Tuning a minibinder against a winged helix DNA-binding protein

The target, a winged helix DNA-binding protein from Novosphingobium: MDAIGIAEAIYRFRRRRDLLLEHQGIGQLFTDPAWDMLLDLFIARGRGRSISITSLCIAGCVPATTGLRWIELLVSNGLANRRADETDGRRTFIEISDTGYRMLEDLLGGRGHEAAGPV

The starting design, an 88-residue minibinder: SEDEVRAIHSVLRRVFARSPRYRRLAKNSDFAKAFLSLIEAAGLDVAEVVEALERALKRKDGADGFKLLFKVAEQFLIDRLRREARDR

A model of the two together, with the target as the first chain:
Amino acid sequence: MDAIGIAEAIYRFRRRRDLLLEHQGIGQLFTDPAWDMLLDLFIARGRGRSISITSLCIAGCVPATTGLRWIELLVSNGLANRRADETDGRRTFIEISDTGYRMLEDLLGGRGHEAAGPV
Amino acid sequence: SEDEVRAIHSVLRRVFARSPRYRRLAKNSDFAKAFLSLIEAAGLDVAEVVEALERALKRKDGADGFKLLFKVAEQFLIDRLRREARDR
Repeated sequence: MDAIGIAEAIYRFRRRRDLLLEHQGIGQLFTDPAWDMLLDLFIARGRGRSISITSLCIAGCVPATTGLRWIELLVSNGLANRRADETDGRRTFIEISDTGYRMLEDLLGGRGHEAAGPV
Repeated sequence: SEDEVRAIHSVLRRVFARSPRYRRLAKNSDFAKAFLSLIEAAGLDVAEVVEALERALKRKDGADGFKLLFKVAEQFLIDRLRREARDR
């Protein structure tokens, strides 16, 4: 299983977790919106898909204003980039940066000698 | 299985002892079964996940009980997937 496949398995696990939390009425206990967003961006790039700002906020399971703040933090830390939608100028896509992509590749498997998992 | 659900209830009681505002979830049968379903859907062995949670509870610098529950399970999944990738 390559790094993209591992990321997808983690993403599905977190999505099922989120459904469990929502079903129990405790959805505000999502612990790591930046990580959820990075996973979604990583998978999207690996699959050749674009993600809008709105879709990414949904993936992070946070209100839009909070999600925009996390997206700004990812961009300002060099982990993600904004890109205008060529077919709809009112829409902005978010993409994982080359730096962010390599970071997740290293963390999830491609250069496997680093043992640090998420904390 | 009922043994697995019982093991999950036992570890949840200890996990949420560190997060008292969520103590009712340790007694919630629907939550325990949902957590079991999450572990099984990820292809994980329930007994091994419970043991990982118990080891994490021994560490004094652990996270919130609720964060501990899902962080440990997720890390166990990551470690298993990385092991499987290396064995090929």

The site on the target is largely helical. It includes a stretch from I6 to L29, where hydrophobic side chains mingle with the arginines R14, R16 and R17, along with the loop residue F30 and a C-terminal region running from L107 to V119. None of these binders has been made or assayed, so every structure and binding effect described here is a prediction. Each trial mutates the baseline, meaning the best design so far, and is judged against it. Mutations always refer to the binder.

Trial 1. A42L enlarges an alanine in helix 3. The starting design has no reliable placement on the target, so the alanine has no known partners. As far as binding the target goes, A42L is predicted to be detrimental. The variant cannot be placed reliably either, which leaves no contacts to explain the result. A42 stays.

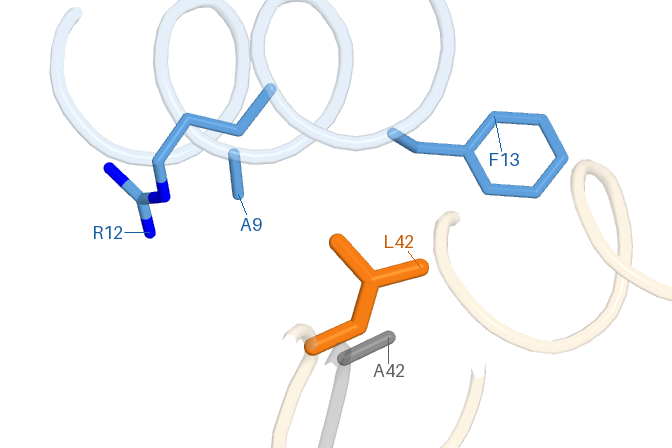
A42L near target A9, R12 and F13, with the old side chain in gray, the new one in orange and the target's residues in blue. Each close-up shows one of several predicted models, with close polar atoms joined by dashes; a bond that most other predictions lack is treated as absent in the text.

Trial 2. Y22F removes the hydroxyl from a loop tyrosine whose partners are likewise unknown. In the Y22F variant, predicted recognition of the target is better. The binder now takes a defined position, with F22 against target I26 and F30. That greasy patch probably suits a plain ring better than one carrying a hydroxyl in need of a hydrogen bond. This variant becomes the baseline.

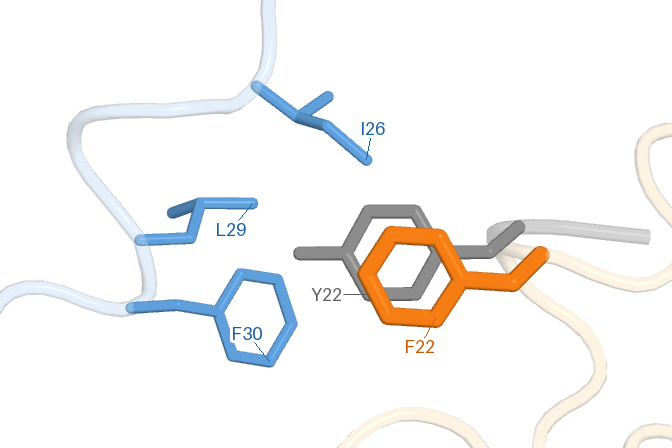
Y22F with target I26, L29 and F30.

Trial 3. L25N and L38A replace two leucines: L25 in helix 2 rests on target Q24, and L38 in helix 3 lies against target F13, R16 and R17. The variant's predicted affinity sinks far below the baseline. Its binding arrangement becomes uncertain. Both mutations remove hydrophobic surface from the interface, a likely cause, though their shares cannot be separated. Neither is kept.

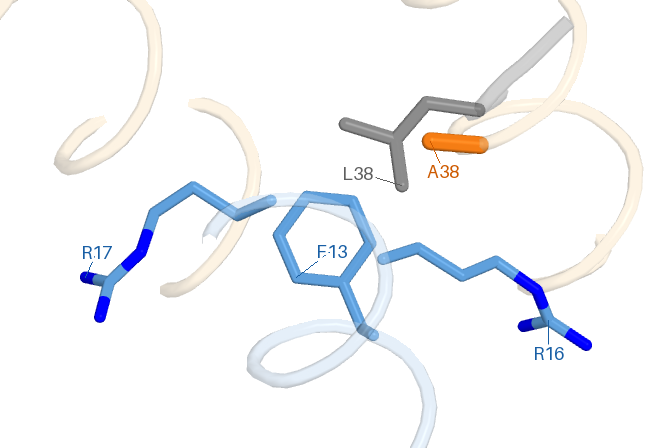
L38A with target F13, R16 and R17.

Trial 4. L77Y swaps a helix 5 leucine that touches target F13 for an aromatic residue. For binding the target, L77Y is computed to be roughly neutral. The tyrosine keeps F13 and also reaches target A9. There seems to be room for a ring, but the added contact brings no clear benefit, and L77 remains.

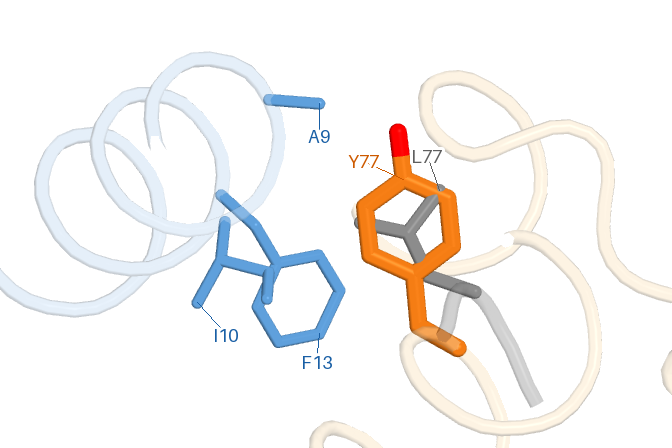
L77Y with target A9, I10 and F13.

Trial 5. F31Y adds a hydroxyl to a helix 3 ring that sits on target L20 and Q24, while K67V shortens a helix 5 lysine lying against target F30. In this variant, modelled recognition of the target is much poorer. No trustworthy complex emerges. The hydroxyl may be hard to bury, or valine may lack the reach of lysine's long hydrocarbon stem. Both mutations are dropped.

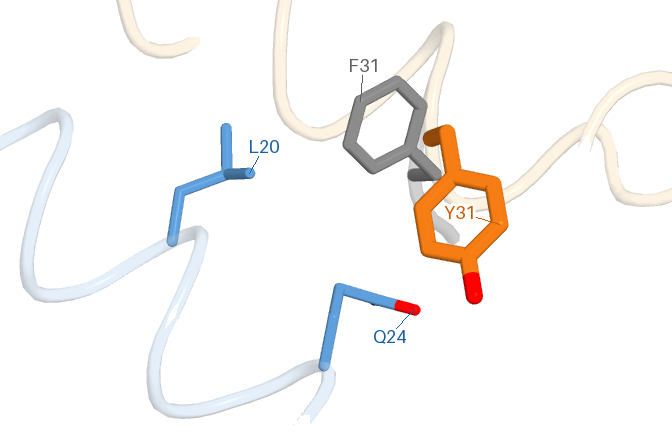
F31Y with target L20 and Q24, the variant superimposed on the earlier design's pose.

Trial 6. A41E puts a negative charge on helix 3, where the alanine touches target R16. The A41E variant's affinity is expected to stay about level with the baseline. The glutamate keeps that contact and forms a salt bridge with R16, and binder F70 gains contact with target F30. Charge pairs near solvent often repay little more than the cost of shedding water, which may apply here. The baseline is unchanged.

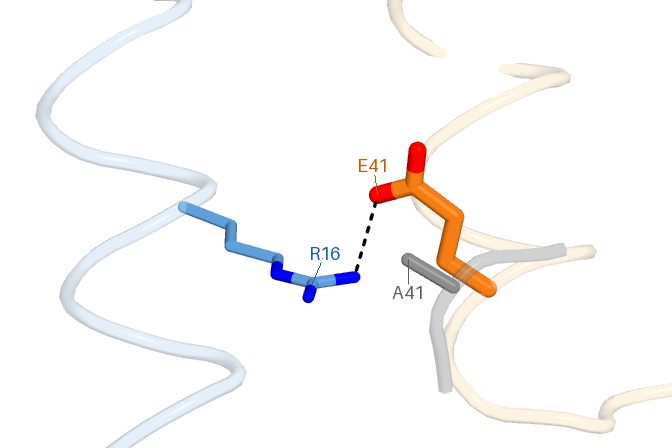
A41E with target R16.

Trial 7. F66V and A73L shift bulk along helix 5. F66 contacts target L21, I26 and F30, whereas A73 only grazes target F13. As far as binding goes, the pair is predicted to be about neutral. V66 retains only F30, and L73 settles against F13 while binder A42 loses touch with it. Gains and losses may cancel, or each may matter little. The pair is not adopted.

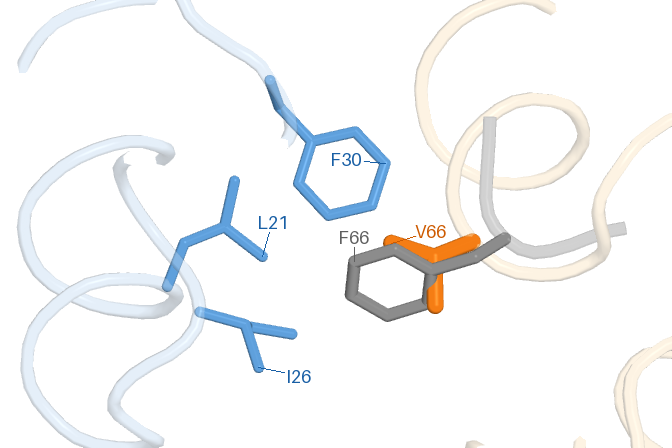
F66V with target L21, I26 and F30.

Trial 8. I78L and R82Q lie further along helix 5. I78 touches target I10, and R82 rests on target L108 while hydrogen bonding to the backbone of L107. In this variant, predicted recognition of the target is much better. L78 now meets L108, binder L77 picks up I10, and Q82 hydrogen bonds to the backbone of both L107 and L108 while still resting on L108. A neutral amide suits the exposed backbone near a helix end, and leucine may fit better beside it, but neither mutation can be credited alone. Both enter the baseline.

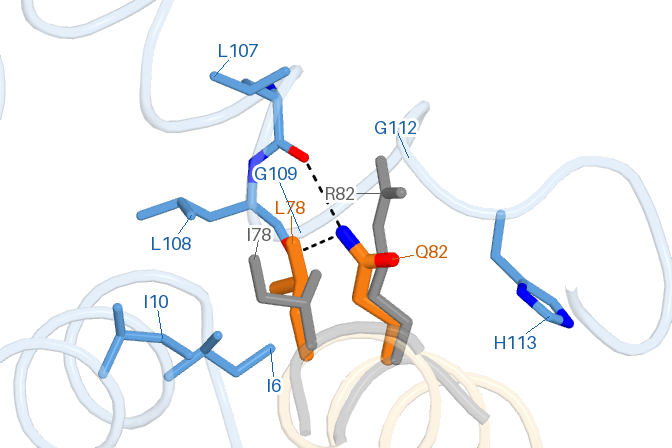
R82Q and I78L with target I6, I10, L107, L108 and nearby residues.

Trial 9. F31V trims the ring that covers target L20 and Q24, and Q75S shortens a helix 5 residue with no persistent target contact. The variant's computed affinity falls well below the baseline. V31 holds Q24 but loses L20, and S75 has no steady partner. Elsewhere, binder F22 loses target I26 and binder L25 loses Q24, although binder L38 gains L20 and binder S37 hydrogen bonds to target R16. Losing the ring may unsettle this part of the interface, though Q75S could contribute. Neither is carried forward.

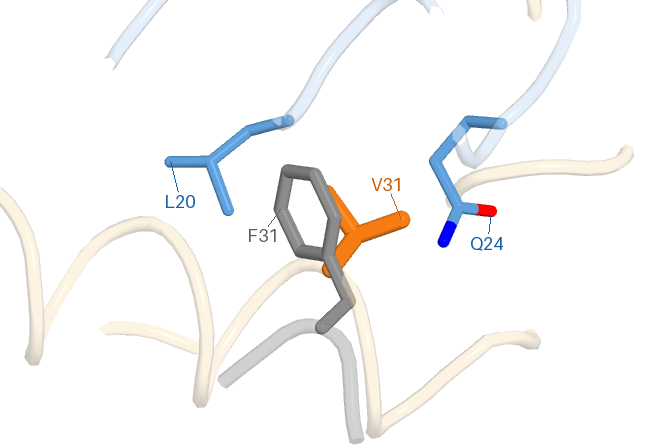
F31V with target L20 and Q24.

Trial 10. F22Y restores the hydroxyl on the loop ring, which now touches target I26 and L29. F70H replaces a helix 5 ring lying across target R17, L20 and L21. For binding, the pair is predicted to be strongly detrimental. The binder no longer docks convincingly. Both mutations bring polar atoms to largely hydrophobic surfaces. Trial 2 already argues against tyrosine at 22, so the histidine's own effect is unresolved. Both phenylalanines stay.

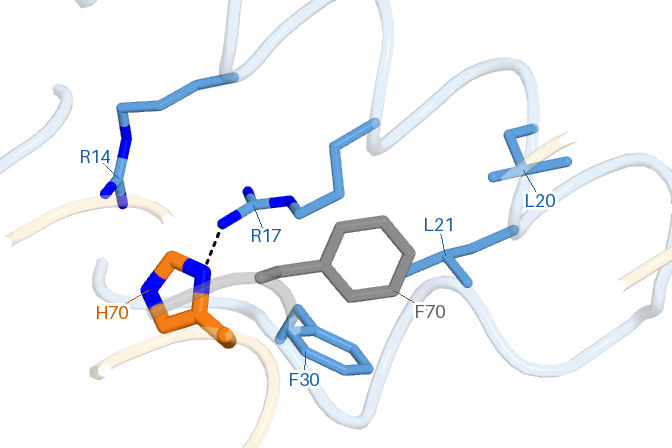
F70H with target R14, R17, L20, L21 and F30.

Trial 11. D79Q neutralizes a helix 5 aspartate with no lasting target contact, and Q82M replaces the amide bonded to the backbone of target L107 and L108. In this variant, modelled recognition is far poorer. Q79 is also unengaged, and M82 merely brushes target I6, L107 and L108. Methionine's side chain cannot donate those hydrogen bonds, which is the likelier explanation, although D79Q is not tested separately. The baseline stands.

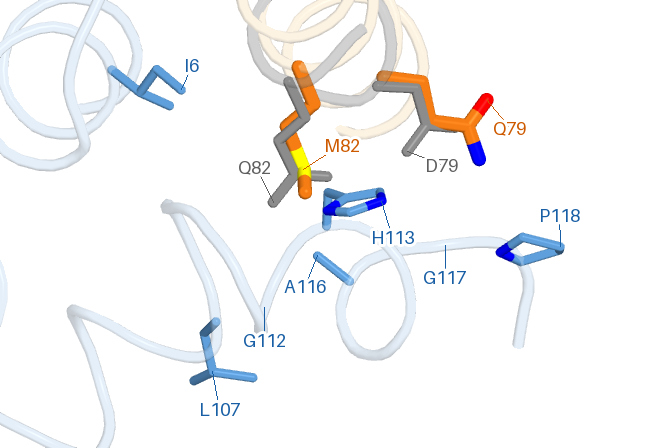
Q82M and D79Q with target I6, L107, H113 and nearby residues.

Trial 12. E74F replaces a helix 5 glutamate that lies against target I10, F13 and R14 and forms a salt bridge with R14. The E74F variant's expected affinity drops far below the baseline. Its position on the target becomes unclear. Despite the hydrophobic neighbors, this spot apparently calls for a slender side chain with an acidic tip, and a ring both forfeits the charge pair and may crowd the site. E74 is retained.

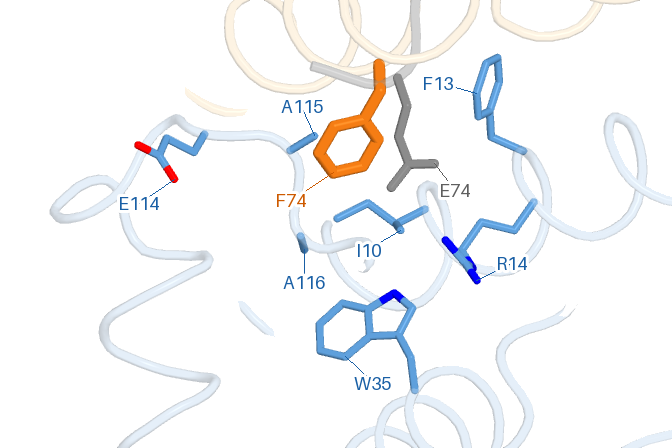
E74F with target I10, F13, R14, W35 and nearby residues.

Trial 13. F31T changes only the ring that rests on target L20 and Q24. As far as binding the target goes, F31T is predicted to be highly detrimental. Threonine hydrogen bonds to Q24 but leaves L20, and the new bond seems a poor trade for broad nonpolar contact. This single mutation shows that F31 matters, and suggests that it contributes to the losses with tyrosine and valine too. F31 stays.

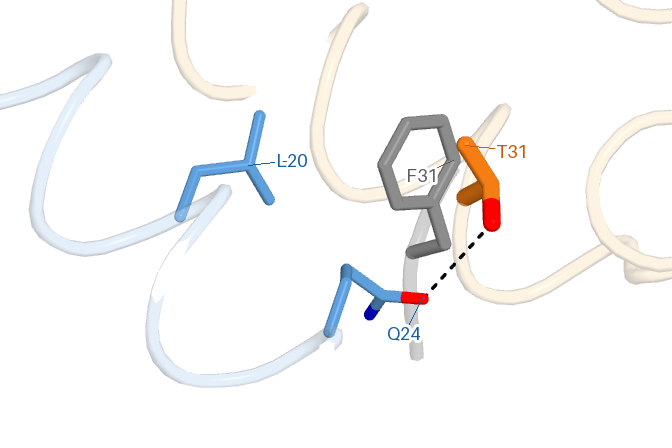
F31T with target L20 and Q24.

Trial 14. A42S adds a hydroxyl to the alanine facing target F13. In the A42S variant, predicted recognition of the target is essentially intact. Serine makes only glancing contact with F13. Together with the leucine of trial 1, tried on a different baseline, this hints that small size matters more here than close contact. With no clear gain, A42 remains.

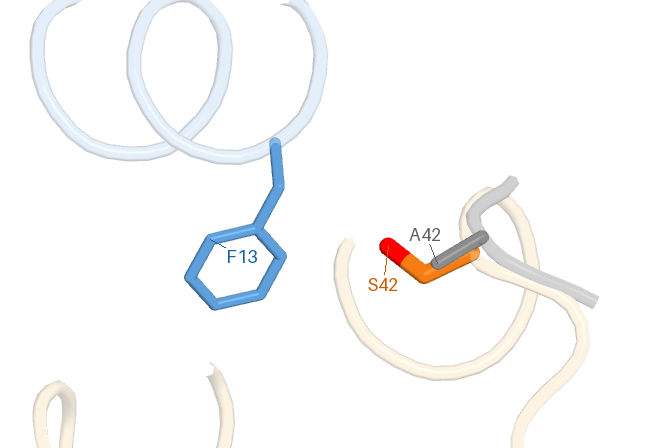
A42S with target F13.

Trial 15. L38F enlarges the leucine set against target F13, R16 and R17, and R83S shortens a helix 5 arginine that has no regular target partner. The variant's modelled affinity sinks well below the baseline. F38 keeps the leucine's partners and adds target L20, but binder A34 loses L20, and S83 remains unengaged. The ring may wedge the surfaces apart, or serine may weaken the helix; the contacts do not settle which. Both are discarded.

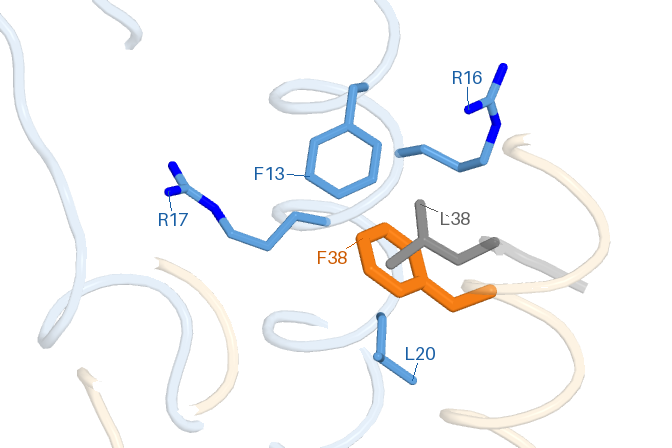
L38F with target F13, R16, R17 and L20.

Trial 16. K71R exchanges one positive side chain for another at a helix 5 position without steady target contact. For binding, K71R is computed to be about neutral. The arginine finds no lasting partner either, so with charge preserved, the interface probably changes little. K71 is kept.

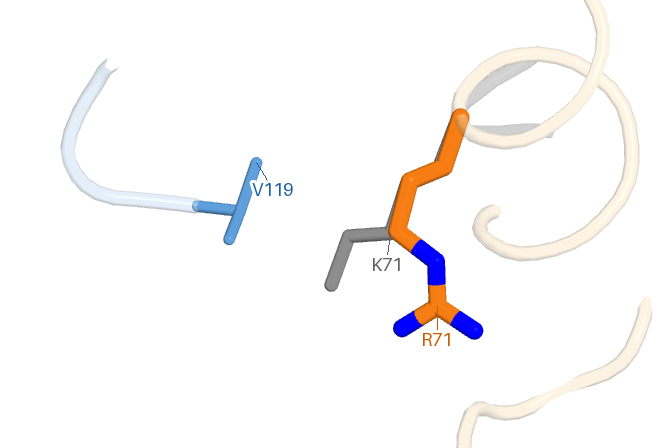
K71R with target V119.

Trial 17. Q82A cuts back the glutamine that rests on target L108 and hydrogen bonds to the backbone of L107 and L108. In the Q82A variant, predicted recognition is much poorer. Alanine loses those interactions and touches target H113 instead. This isolates position 82 and, alongside the methionine variant, suggests that it needs both reach and a hydrogen bond donor. Q82 stays.

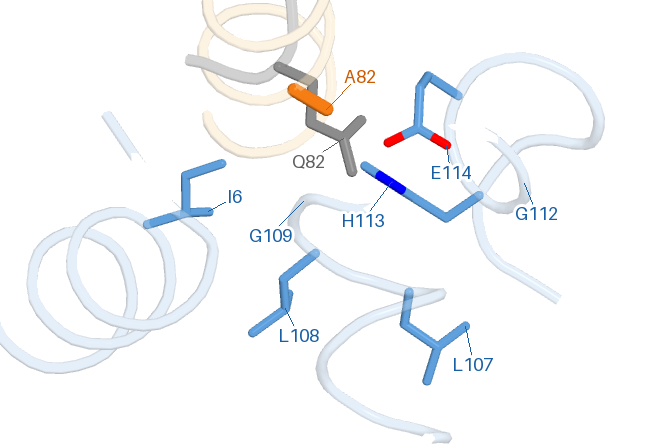
Q82A with target L107, L108, H113 and nearby residues.

Trial 18. A41E and F66V return, now together. A41 touches target R16, and F66 contacts target L21, I26 and F30. The variant's predicted affinity rises above the baseline. E41 forms a salt bridge with R16, while V66 keeps only F30. The charge pair may help, and the smaller residue may let its neighbors settle. However, each mutation appeared in a neutral trial on an earlier baseline, so the gain could stem from their combination or from the changed background. Both join the baseline.

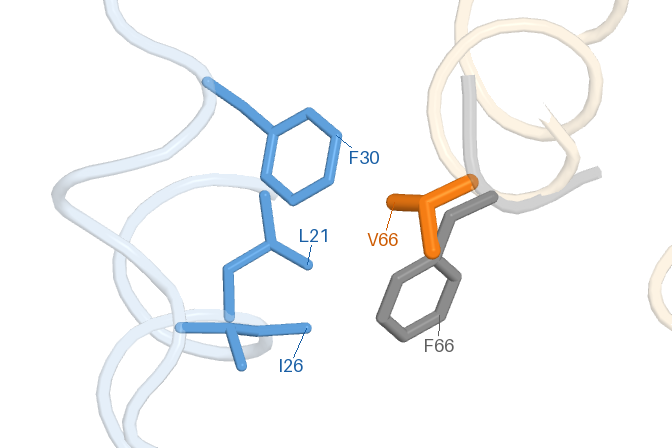
F66V with target L21, I26 and F30.

Trial 19. R21W replaces a loop arginine that skims target L29, and V66Y puts a ring in place of the valine touching target F30. As far as binding goes, the pair is predicted to be strongly detrimental. W21 makes only faint contact with target I26 and L29, and Y66 touches F30 while binder K67 loses it. The added bulk may crowd this patch, but phenylalanine is tolerated at 66 in earlier baselines, so the hydroxyl or the tryptophan could equally be responsible. Neither is kept.

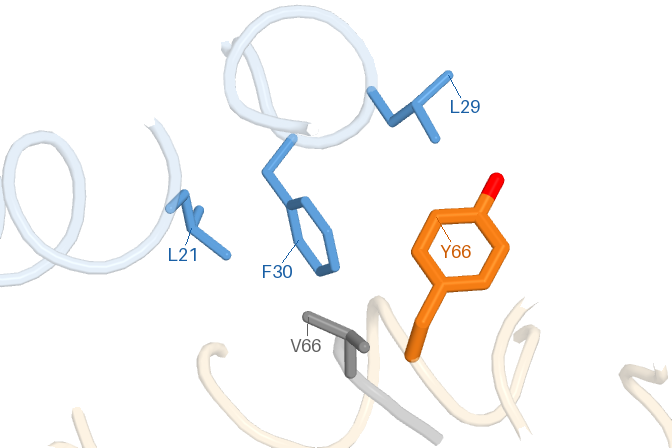
V66Y with target L21, L29 and F30.

The best design overall comes from trial 18 and carries Y22F, A41E, F66V, I78L and R82Q. It is predicted to bind far better than the starting design, with a confidently modelled interface.

Its sequence: SEDEVRAIHSVLRRVFARSPRFRRLAKNSDFAKAFLSLIEEAGLDVAEVVEALERALKRKDGADGVKLLFKVAEQFLLDRLQREARDR

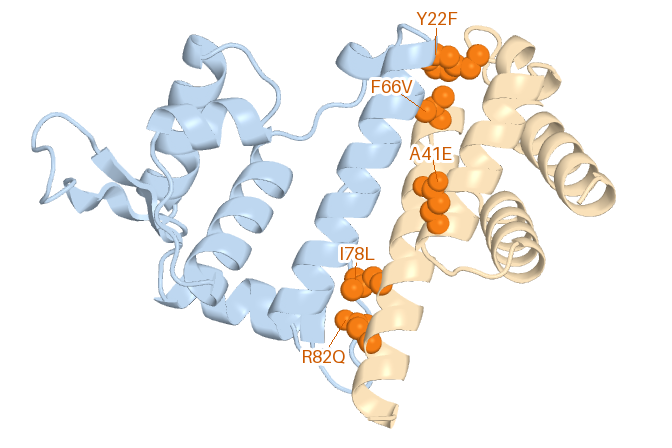
The final complex, with the target in pale blue, the binder in pale orange and the side chains that differ from the start as orange spheres.

The predictions favor a hydrophobic face with a few well-placed polar groups. Single mutations give the firmest evidence: the binder does best with phenylalanine at 22 for target I26, L29 and F30, phenylalanine at 31 for target L20 and Q24, glutamate at 74 to pair with target R14, and glutamine at 82 to reach the backbone of target L107 and L108.

Paired mutations give less certain support to binder L25 against target Q24, L38 against F13 and R16, K67 against F30, F70 across R17, L20 and L21, and L78 against L108. The same caution applies to the combination of binder E41, paired with target R16, and a compact V66 beside target F30. Binder position 42, facing target F13, appears to prefer a small residue, while 77 accepts leucine or tyrosine and 71 accepts lysine or arginine.

The predictions argue against adding polar groups to the interface phenylalanines, shrinking F31, and trading E74 or Q82 for nonpolar residues. They also give no reason to add bulk for its own sake, since larger side chains can touch more of this target without improving predicted binding.